# Mutations in a minibinder against Blautia McrC

The starting design was a 74-residue, three-helix minibinder modelled against McrC from Blautia, the specificity protein of a 5-methylcytosine-specific restriction system. The target sequence may represent a single domain.

Target: MAEIRSAQVKWNLSEGTEESMVRFLPVMQTDTLLKYRDQVLIIDTKYYEKILRDHYDKAILHSENLYQIFTYVKNQDVTGNGKVSGLLLYARTEEAISPDGSYMMDGNKIGVKTLDLNKEFRWIAVH

Starting design: QESLSEEEIDANAEKLAKLMEKAPEGEDPFEMADKFVEALQDNFPMIVSKSDNAVEEFREIMQRGFELYNKRQQ

The predicted pose of the binder on its target:
Amino acid sequence: MAEIRSAQVKWNLSEGTEESMVRFLPVMQTDTLLKYRDQVLIIDTKYYEKILRDHYDKAILHSENLYQIFTYVKNQDVTGNGKVSGLLLYARTEEAISPDGSYMMDGNKIGVKTLDLNKEFRWIAVH
Amino acid sequence: QESLSEEEIDANAEKLAKLMEKAPEGEDPFEMADKFVEALQDNFPMIVSKSDNAVEEFREIMQRGFELYNKRQQ
Repeated sequence: MAEIRSAQVKWNLSEGTEESMVRFLPVMQTDTLLKYRDQVLIIDTKYYEKILRDHYDKAILHSENLYQIFTYVKNQDVTGNGKVSGLLLYARTEEAISPDGSYMMDGNKIGVKTLDLNKEFRWIAVH
Repeated sequence: QESLSEEEIDANAEKLAKLMEKAPEGEDPFEMADKFVEALQDNFPMIVSKSDNAVEEFREIMQRGFELYNKRQQ
């Protein structure tokens, strides 16, 4: 049974943390957390953002998006067992190049996927 | 493009929840997410280049649909 909800991701603080510093940590909030069997997938949806940017004649992913999803995944994976994954979901109309795939980053899977929103709908019929 | 009413948002959320209930089970949460995205793309396309509210409407439909789906899996 799959479970999908928004969730707060807590900072996975280790022994040695100065307690007086904890109040300065920001709240981490994910749009979507999917629990399925013994695994978790954190989904961060980017709306109408460009997937790629230019860097030395190459098209690459935006660093901020990768930093965010990786940070969420690593903090959610409290035991470090690799059963937490992340997905960048780009909801957009059209783009010439749309990377679709995944990485293994330090034992955790990070994926990139697109969702095409370039159609009109109102009263959607049951198919 | 006109904004969706609350009733239209709820109706779309209901349809999304039903489609997710019918989706075949995946092997892992990535496959489950893929199935949900495919169902969404196949059944709930929207034109958003012409509407200032489309993003919030889409987000709300997904959130309400996911909540309905979760309740029905208990």

Binder helix 2 lay across the target's strands, with Pro29 against target Leu34, Tyr36, Gln39 and Leu41, and Phe30 reaching target Leu87 and its neighbors. Binder helix 3 ran from target Tyr47 to the target's N-terminus. The loop between these helices made backbone hydrogen bonds with target Lys119.

All structures and binding outcomes here came from computation, and none was measured in a laboratory. Each variant was built on the incumbent, the best design up to that point, and compared with it.

## The contact faces of helices 2 and 3

The V55E variant was predicted to bind about as well as the starting design, which remained the incumbent. Binder Val55 had packed against target Tyr47 and Tyr48, whereas glutamate touched only Tyr47. Binder Pro45 picked up target Trp123, possibly offsetting the loss.

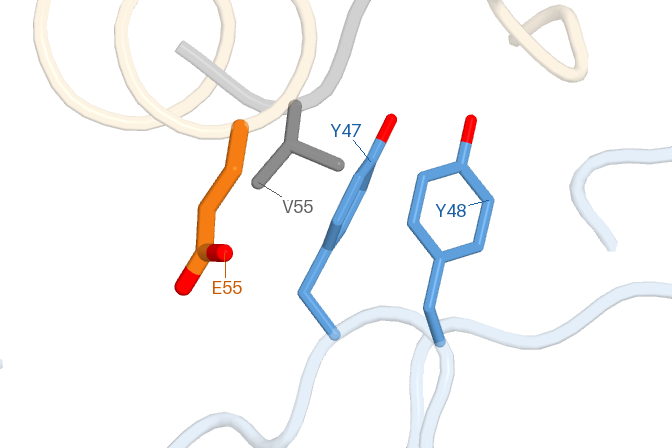
V55E beside target Tyr47 and Tyr48, with the old side chain gray, the new one orange and target residues blue. Each close-up shows one of several predicted models, with close polar atoms joined by dashes; only those that persist from model to model count as bonds in the text.

When Q41L was put into the binder, predicted affinity fell. Binder Gln41 had rested on target Leu115, and the variant could not be placed reliably on the target. Leucine might have seemed a natural partner for Leu115, so the polar amide may have mattered, although the contacts did not establish this.

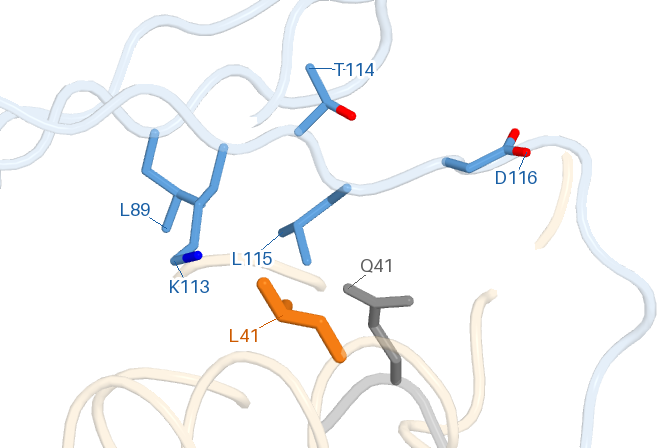
Q41L near target Lys113, Leu115 and Asp116.

With F30Q, the binder was expected to grip the target far worse. Binder Phe30 had packed against target Leu41, Ser85, Leu87, Lys109 and Gly111, and no trustworthy complex emerged without it. A flexible, polar glutamine probably could not replace the broad nonpolar face of the ring.

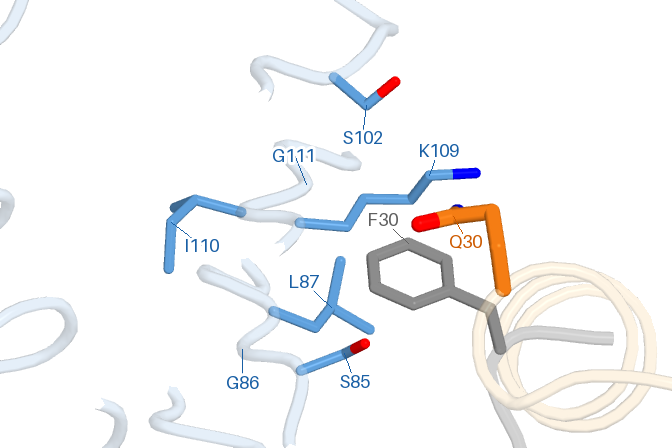
F30Q near target Ser85, Leu87, Lys109 and Gly111.

Introducing R59W had little effect on predicted binding, and it was not kept. Binder Arg59 had formed a salt bridge with target Asp31 and leaned on Tyr47. In a shifted pose, tryptophan packed against target Leu89 instead, suggesting that nonpolar contact could compensate for the charge pair.

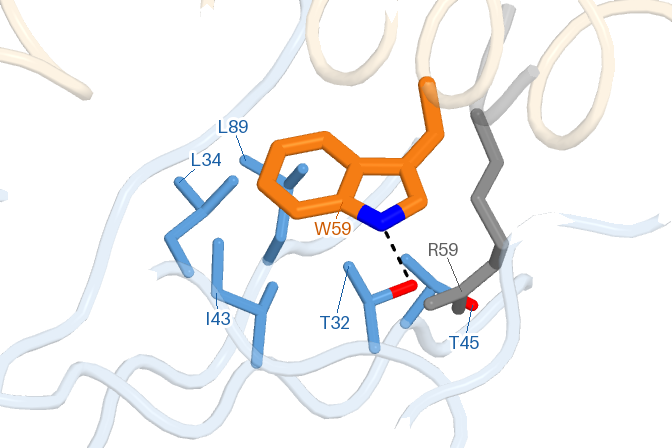
R59W near target Leu34, Ile43 and Leu89, with the old binder laid onto the new pose.

## Helix 1 and the loop after helix 2

A11I was computed to be unfavorable. Binder Ala11, in helix 1, had no consistent contact with the target, yet the variant's placement became uncertain. The contacts offered no explanation, though a bulkier, β-branched residue may have disturbed the binder's own packing.

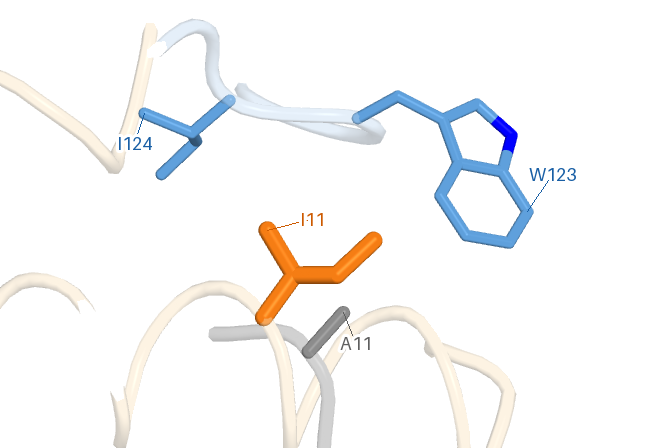
A11I near target Trp123 and Ile124, with the variant laid onto the earlier design's pose.

After K15A+P45G+V48P, predicted affinity was far lower, and no reliable pose was found. Binder Lys15 had made no lasting target contact, Pro45 had grazed target Lys119, Glu120 and Phe121, and Val48 had brushed target Tyr48. Removing one proline and adding another could have reshaped the loop, but the individual effects were not separated.

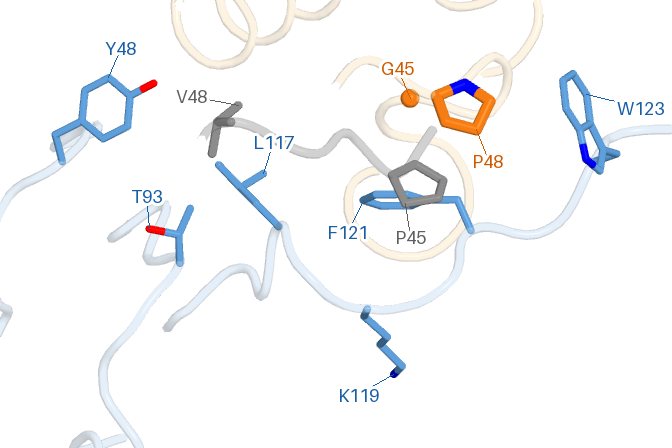
P45G+V48P near target Tyr48, Lys119 and Phe121.

## Packing across the target's strands

The P29V+F58I+F66V variant was predicted to bind far better and became the incumbent. Binder Val29 kept proline's contacts with target Tyr36, Gln39 and Leu41, lost Leu34, and added a backbone hydrogen bond to Gln39. Unlike proline, valine has a backbone NH available for such bonds.

Binder Phe58 had packed against target Tyr47, Leu115 and Leu117, while Ile58 only skimmed Leu89, Ala91 and Leu115. Binder Val66 reached target Ala2 and Glu3 as well as phenylalanine's partner, Ile4. The pose shifted, bringing binder Met20 onto target Tyr36 and giving Met20 and Ala23 backbone hydrogen bonds to target Tyr36 and Arg37, respectively. Smaller side chains on helix 3 may have allowed this seating, but no single mutation could be credited.

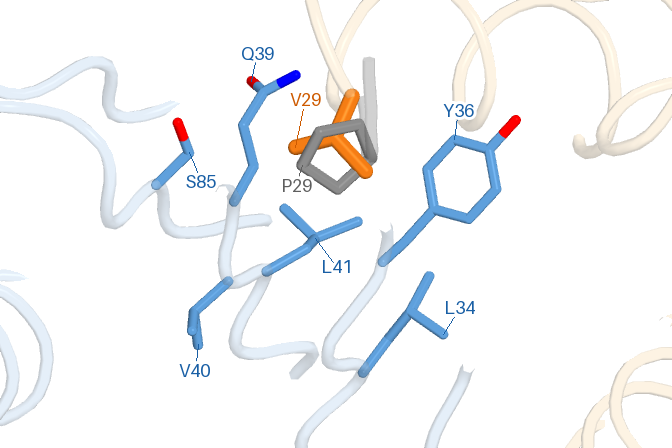
P29V among target Leu34, Tyr36, Gln39 and Leu41.

When A33G+D52E+R59K was put into the new incumbent, predicted affinity held, and the set was not adopted. Binder Gly33 grazed target Leu41 as alanine had, and Glu52 lost aspartate's faint contact with target Tyr47. Binder Lys59 preserved the salt bridge to target Asp31, as expected of another long, positive side chain.

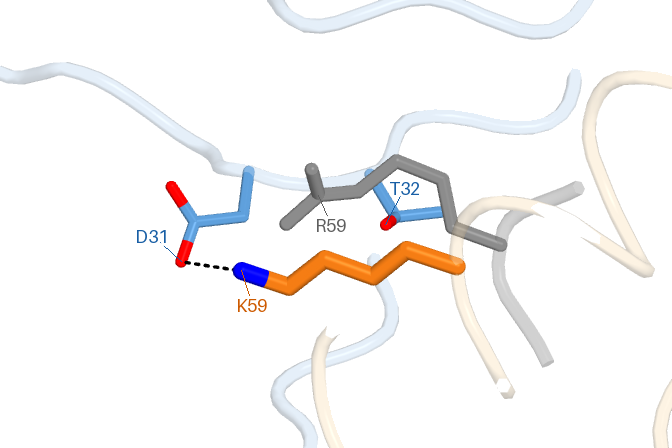
R59K beside target Asp31 and Thr32.

With V55E on this incumbent, the modelled grip was worse. Binder Val55 now packed against target Thr45 and Tyr47, and glutamate retained only Tyr47. Since the same mutation had been neutral earlier, the changed pose probably made a compact nonpolar side chain more valuable here.

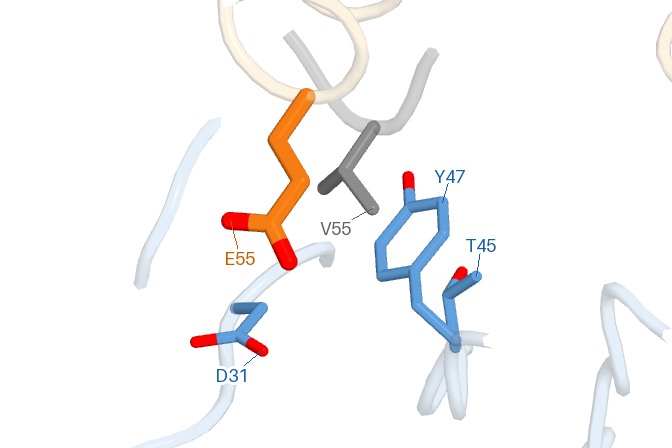
V55E near target Asp31, Thr45 and Tyr47.

## The edges near target Tyr36 and the N-terminus

Introducing A23V+V29S+N70E impaired predicted binding and shifted the pose. Binder Val23 lacked alanine's backbone bond to target Arg37. Binder Ser29 hydrogen-bonded to target Gln39 but gave up valine's packing on Tyr36 and Leu41. Binder Glu70 moved to target Ile4 and Arg5, losing asparagine's bond to the Ala2 backbone. Lost nonpolar contact at position 29 was one plausible cause among several.

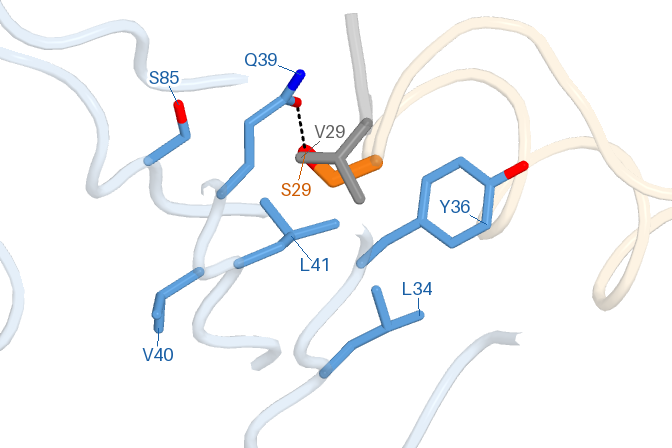
V29S among target Tyr36, Gln39 and Leu41.

E27L+K50Q+V66S was also computed to be unfavorable. The backbone bond from binder position 27 switched from target Gln39 to Tyr36, and position 50 stayed off the interface. In a shifted pose, binder Ser66 met target Leu34 instead of Ala2, Glu3 and Ile4. Serine may have been too small and polar to hold the N-terminal strand, though it was not tested alone.

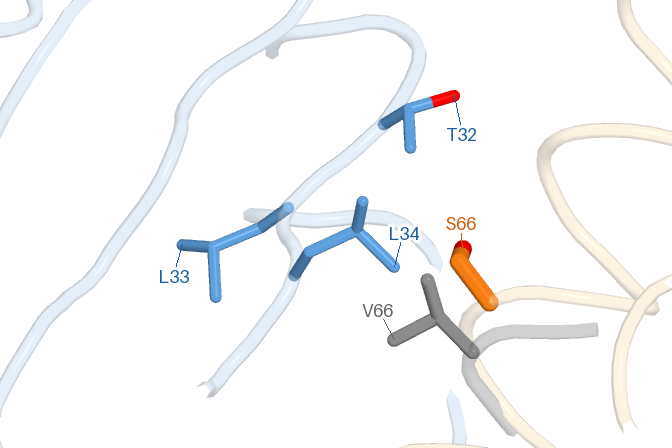
V66S near target Thr32, Leu33 and Leu34, with the old binder laid onto the new pose.

## Around target Leu89, Tyr47 and Leu117

After V37I+I47V+Y69F, predicted affinity was about the same, and the incumbent stood. Binder Ile37 kept target Leu89 but lost Lys113, while Val47 came lightly against target Leu117. Binder Phe69 packed against target Ala2 and Tyr36 just as tyrosine had, suggesting that the hydroxyl contributed little.

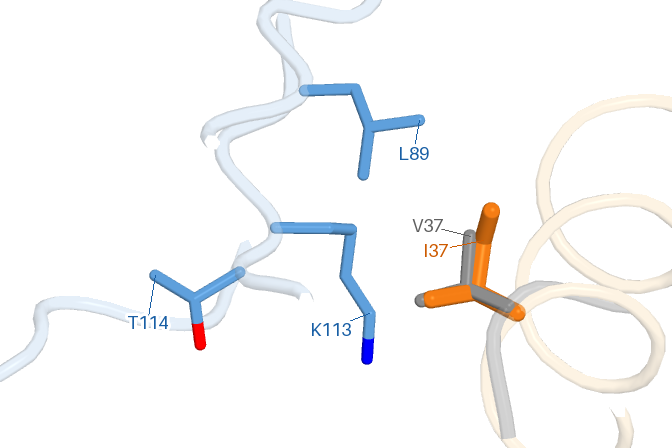
V37I beside target Leu89, Lys113 and Thr114.

The A54L variant was predicted to bind better and became the incumbent. Binder Ala54 had touched only target Tyr47, whereas leucine also reached Ala91 and Leu117. With no other contact changes noted, the longer nonpolar side chain most likely helped by filling space between these residues.

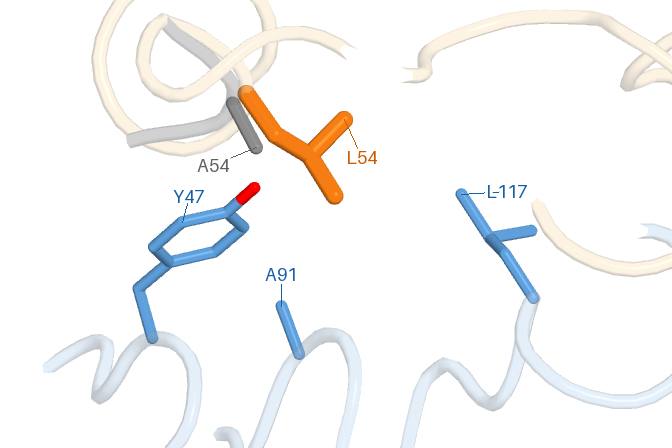
A54L against target Tyr47, Ala91 and Leu117.

When E25G+F36M+V55E was put into this design, predicted affinity fell. Binder position 25 still just brushed target Arg37, and Met36 made faint contacts with target Ile4 and Leu34 where phenylalanine had made no stable ones. Binder Glu55 again lost target Thr45 and now sat near the like-charged Asp31. Repulsion may have contributed, but binder Met20 and Ala23 also lost their hold on target Tyr36 and Arg37.

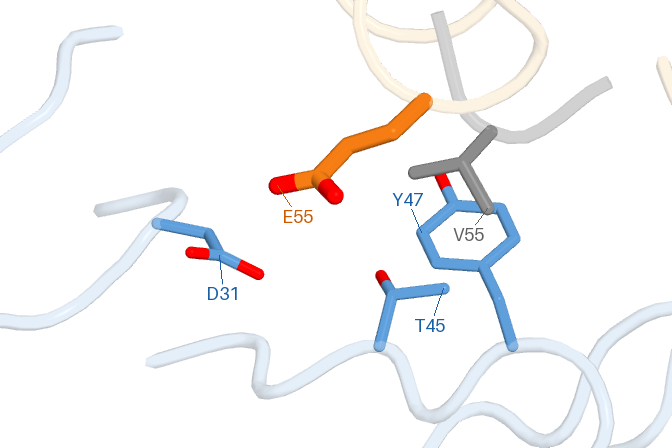
V55E relative to target Asp31, Thr45 and Tyr47.

## The loop before helix 2 and the helix 2 face

With G26V+D28T+V37I, the modelled grip was far worse. Binder Gly26 had grazed target Arg37, whereas valine packed against and backbone-bonded to target Tyr36, and the Met20 and Ala23 contacts disappeared. Binder Thr28 lost aspartate's salt bridge with target Lys109. Binder Ile37 kept target Leu89 and Lys113 and had been tolerated before, making the loop mutations the likelier cause.

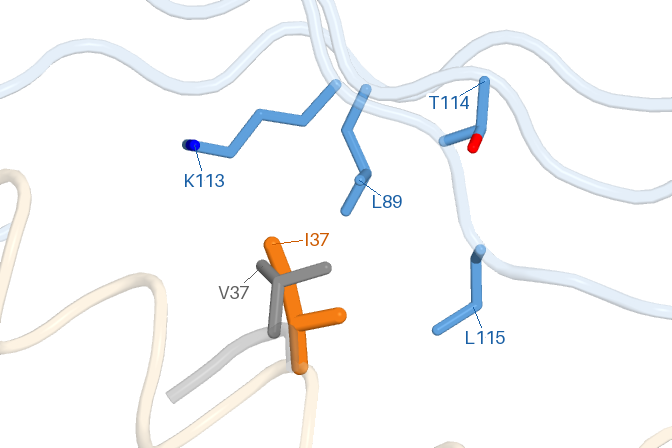
V37I near target Leu89, Lys113 and Leu115.

Introduced alone, G26V greatly impaired predicted binding. Binder Val26 again made a backbone bond to target Tyr36, while Met20 and Ala23 lost their contacts with target Tyr36 and Arg37. This mutation was therefore sufficient for a large loss. Glycine probably permitted a loop conformation that β-branched valine could not adopt.

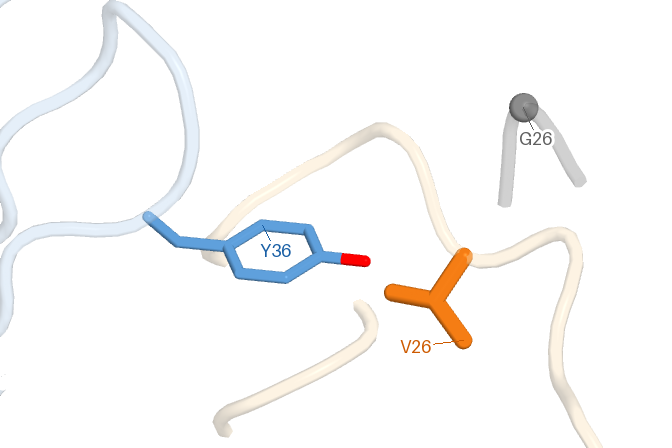
G26V beside target Tyr36, with the old binder laid onto the new pose.

L40F was computed to be strongly unfavorable. Binder Leu40 had only skimmed target Leu115, and phenylalanine packed against it more fully. However, binder Phe44 lost target Leu115 and binder Val55 lost target Tyr47, suggesting that the ring crowded out existing contacts.

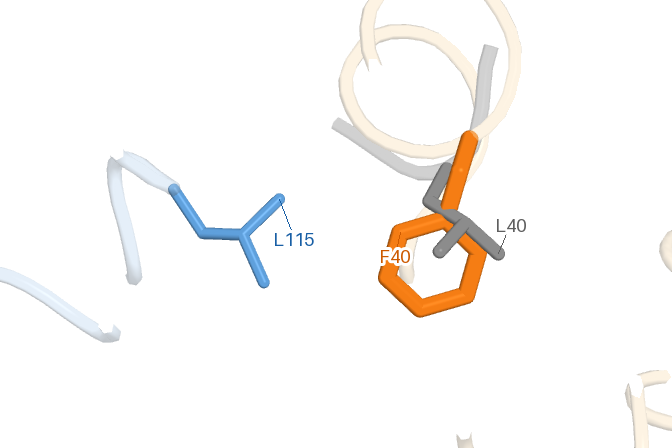
L40F beside target Leu115.

## The resulting design and the target's preferences

The best design carried P29V+A54L+F58I+F66V. It had a confidently modelled interface and was predicted to bind far better than the starting design.

Final design: QESLSEEEIDANAEKLAKLMEKAPEGEDVFEMADKFVEALQDNFPMIVSKSDNLVEEIREIMQRGVELYNKRQQ

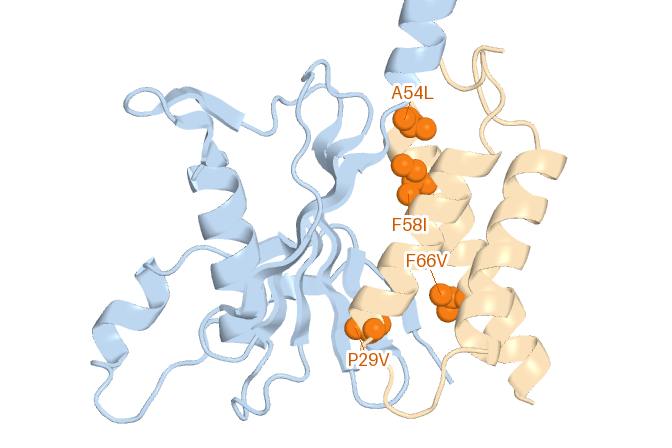
The whole final complex, with the target pale blue, the binder pale orange and side chains that differ from the start as orange spheres.

The predictions favored nonpolar side chains fitted to the target's strands. The clearest cases were binder Phe30 against target Leu87, Lys109 and Gly111, and binder Leu54 between target Tyr47, Ala91 and Leu117. Binder Val55 suited target Thr45 and Tyr47 in the later pose. Binder Val29 near target Tyr36 and Leu41, Ile58 at Leu115, and Val66 on the N-terminal strand were favored as a group.

Among polar and backbone features, the predictions favored keeping binder Gln41, which in the final model also bonded to the backbone of target Asp116. They likewise favored Gly26, with the nearby binder backbone engaging target Tyr36, Arg37 and Gln39. Binder positions 37, 59 and 69 appeared more tolerant.

The predictions argued against glutamine at binder position 30, valine at 26, extra bulk at 11 or 40, leucine at 41, and a negative charge at 55 near target Asp31. A larger side chain was favored where it reached additional nonpolar surface without displacing neighboring contacts.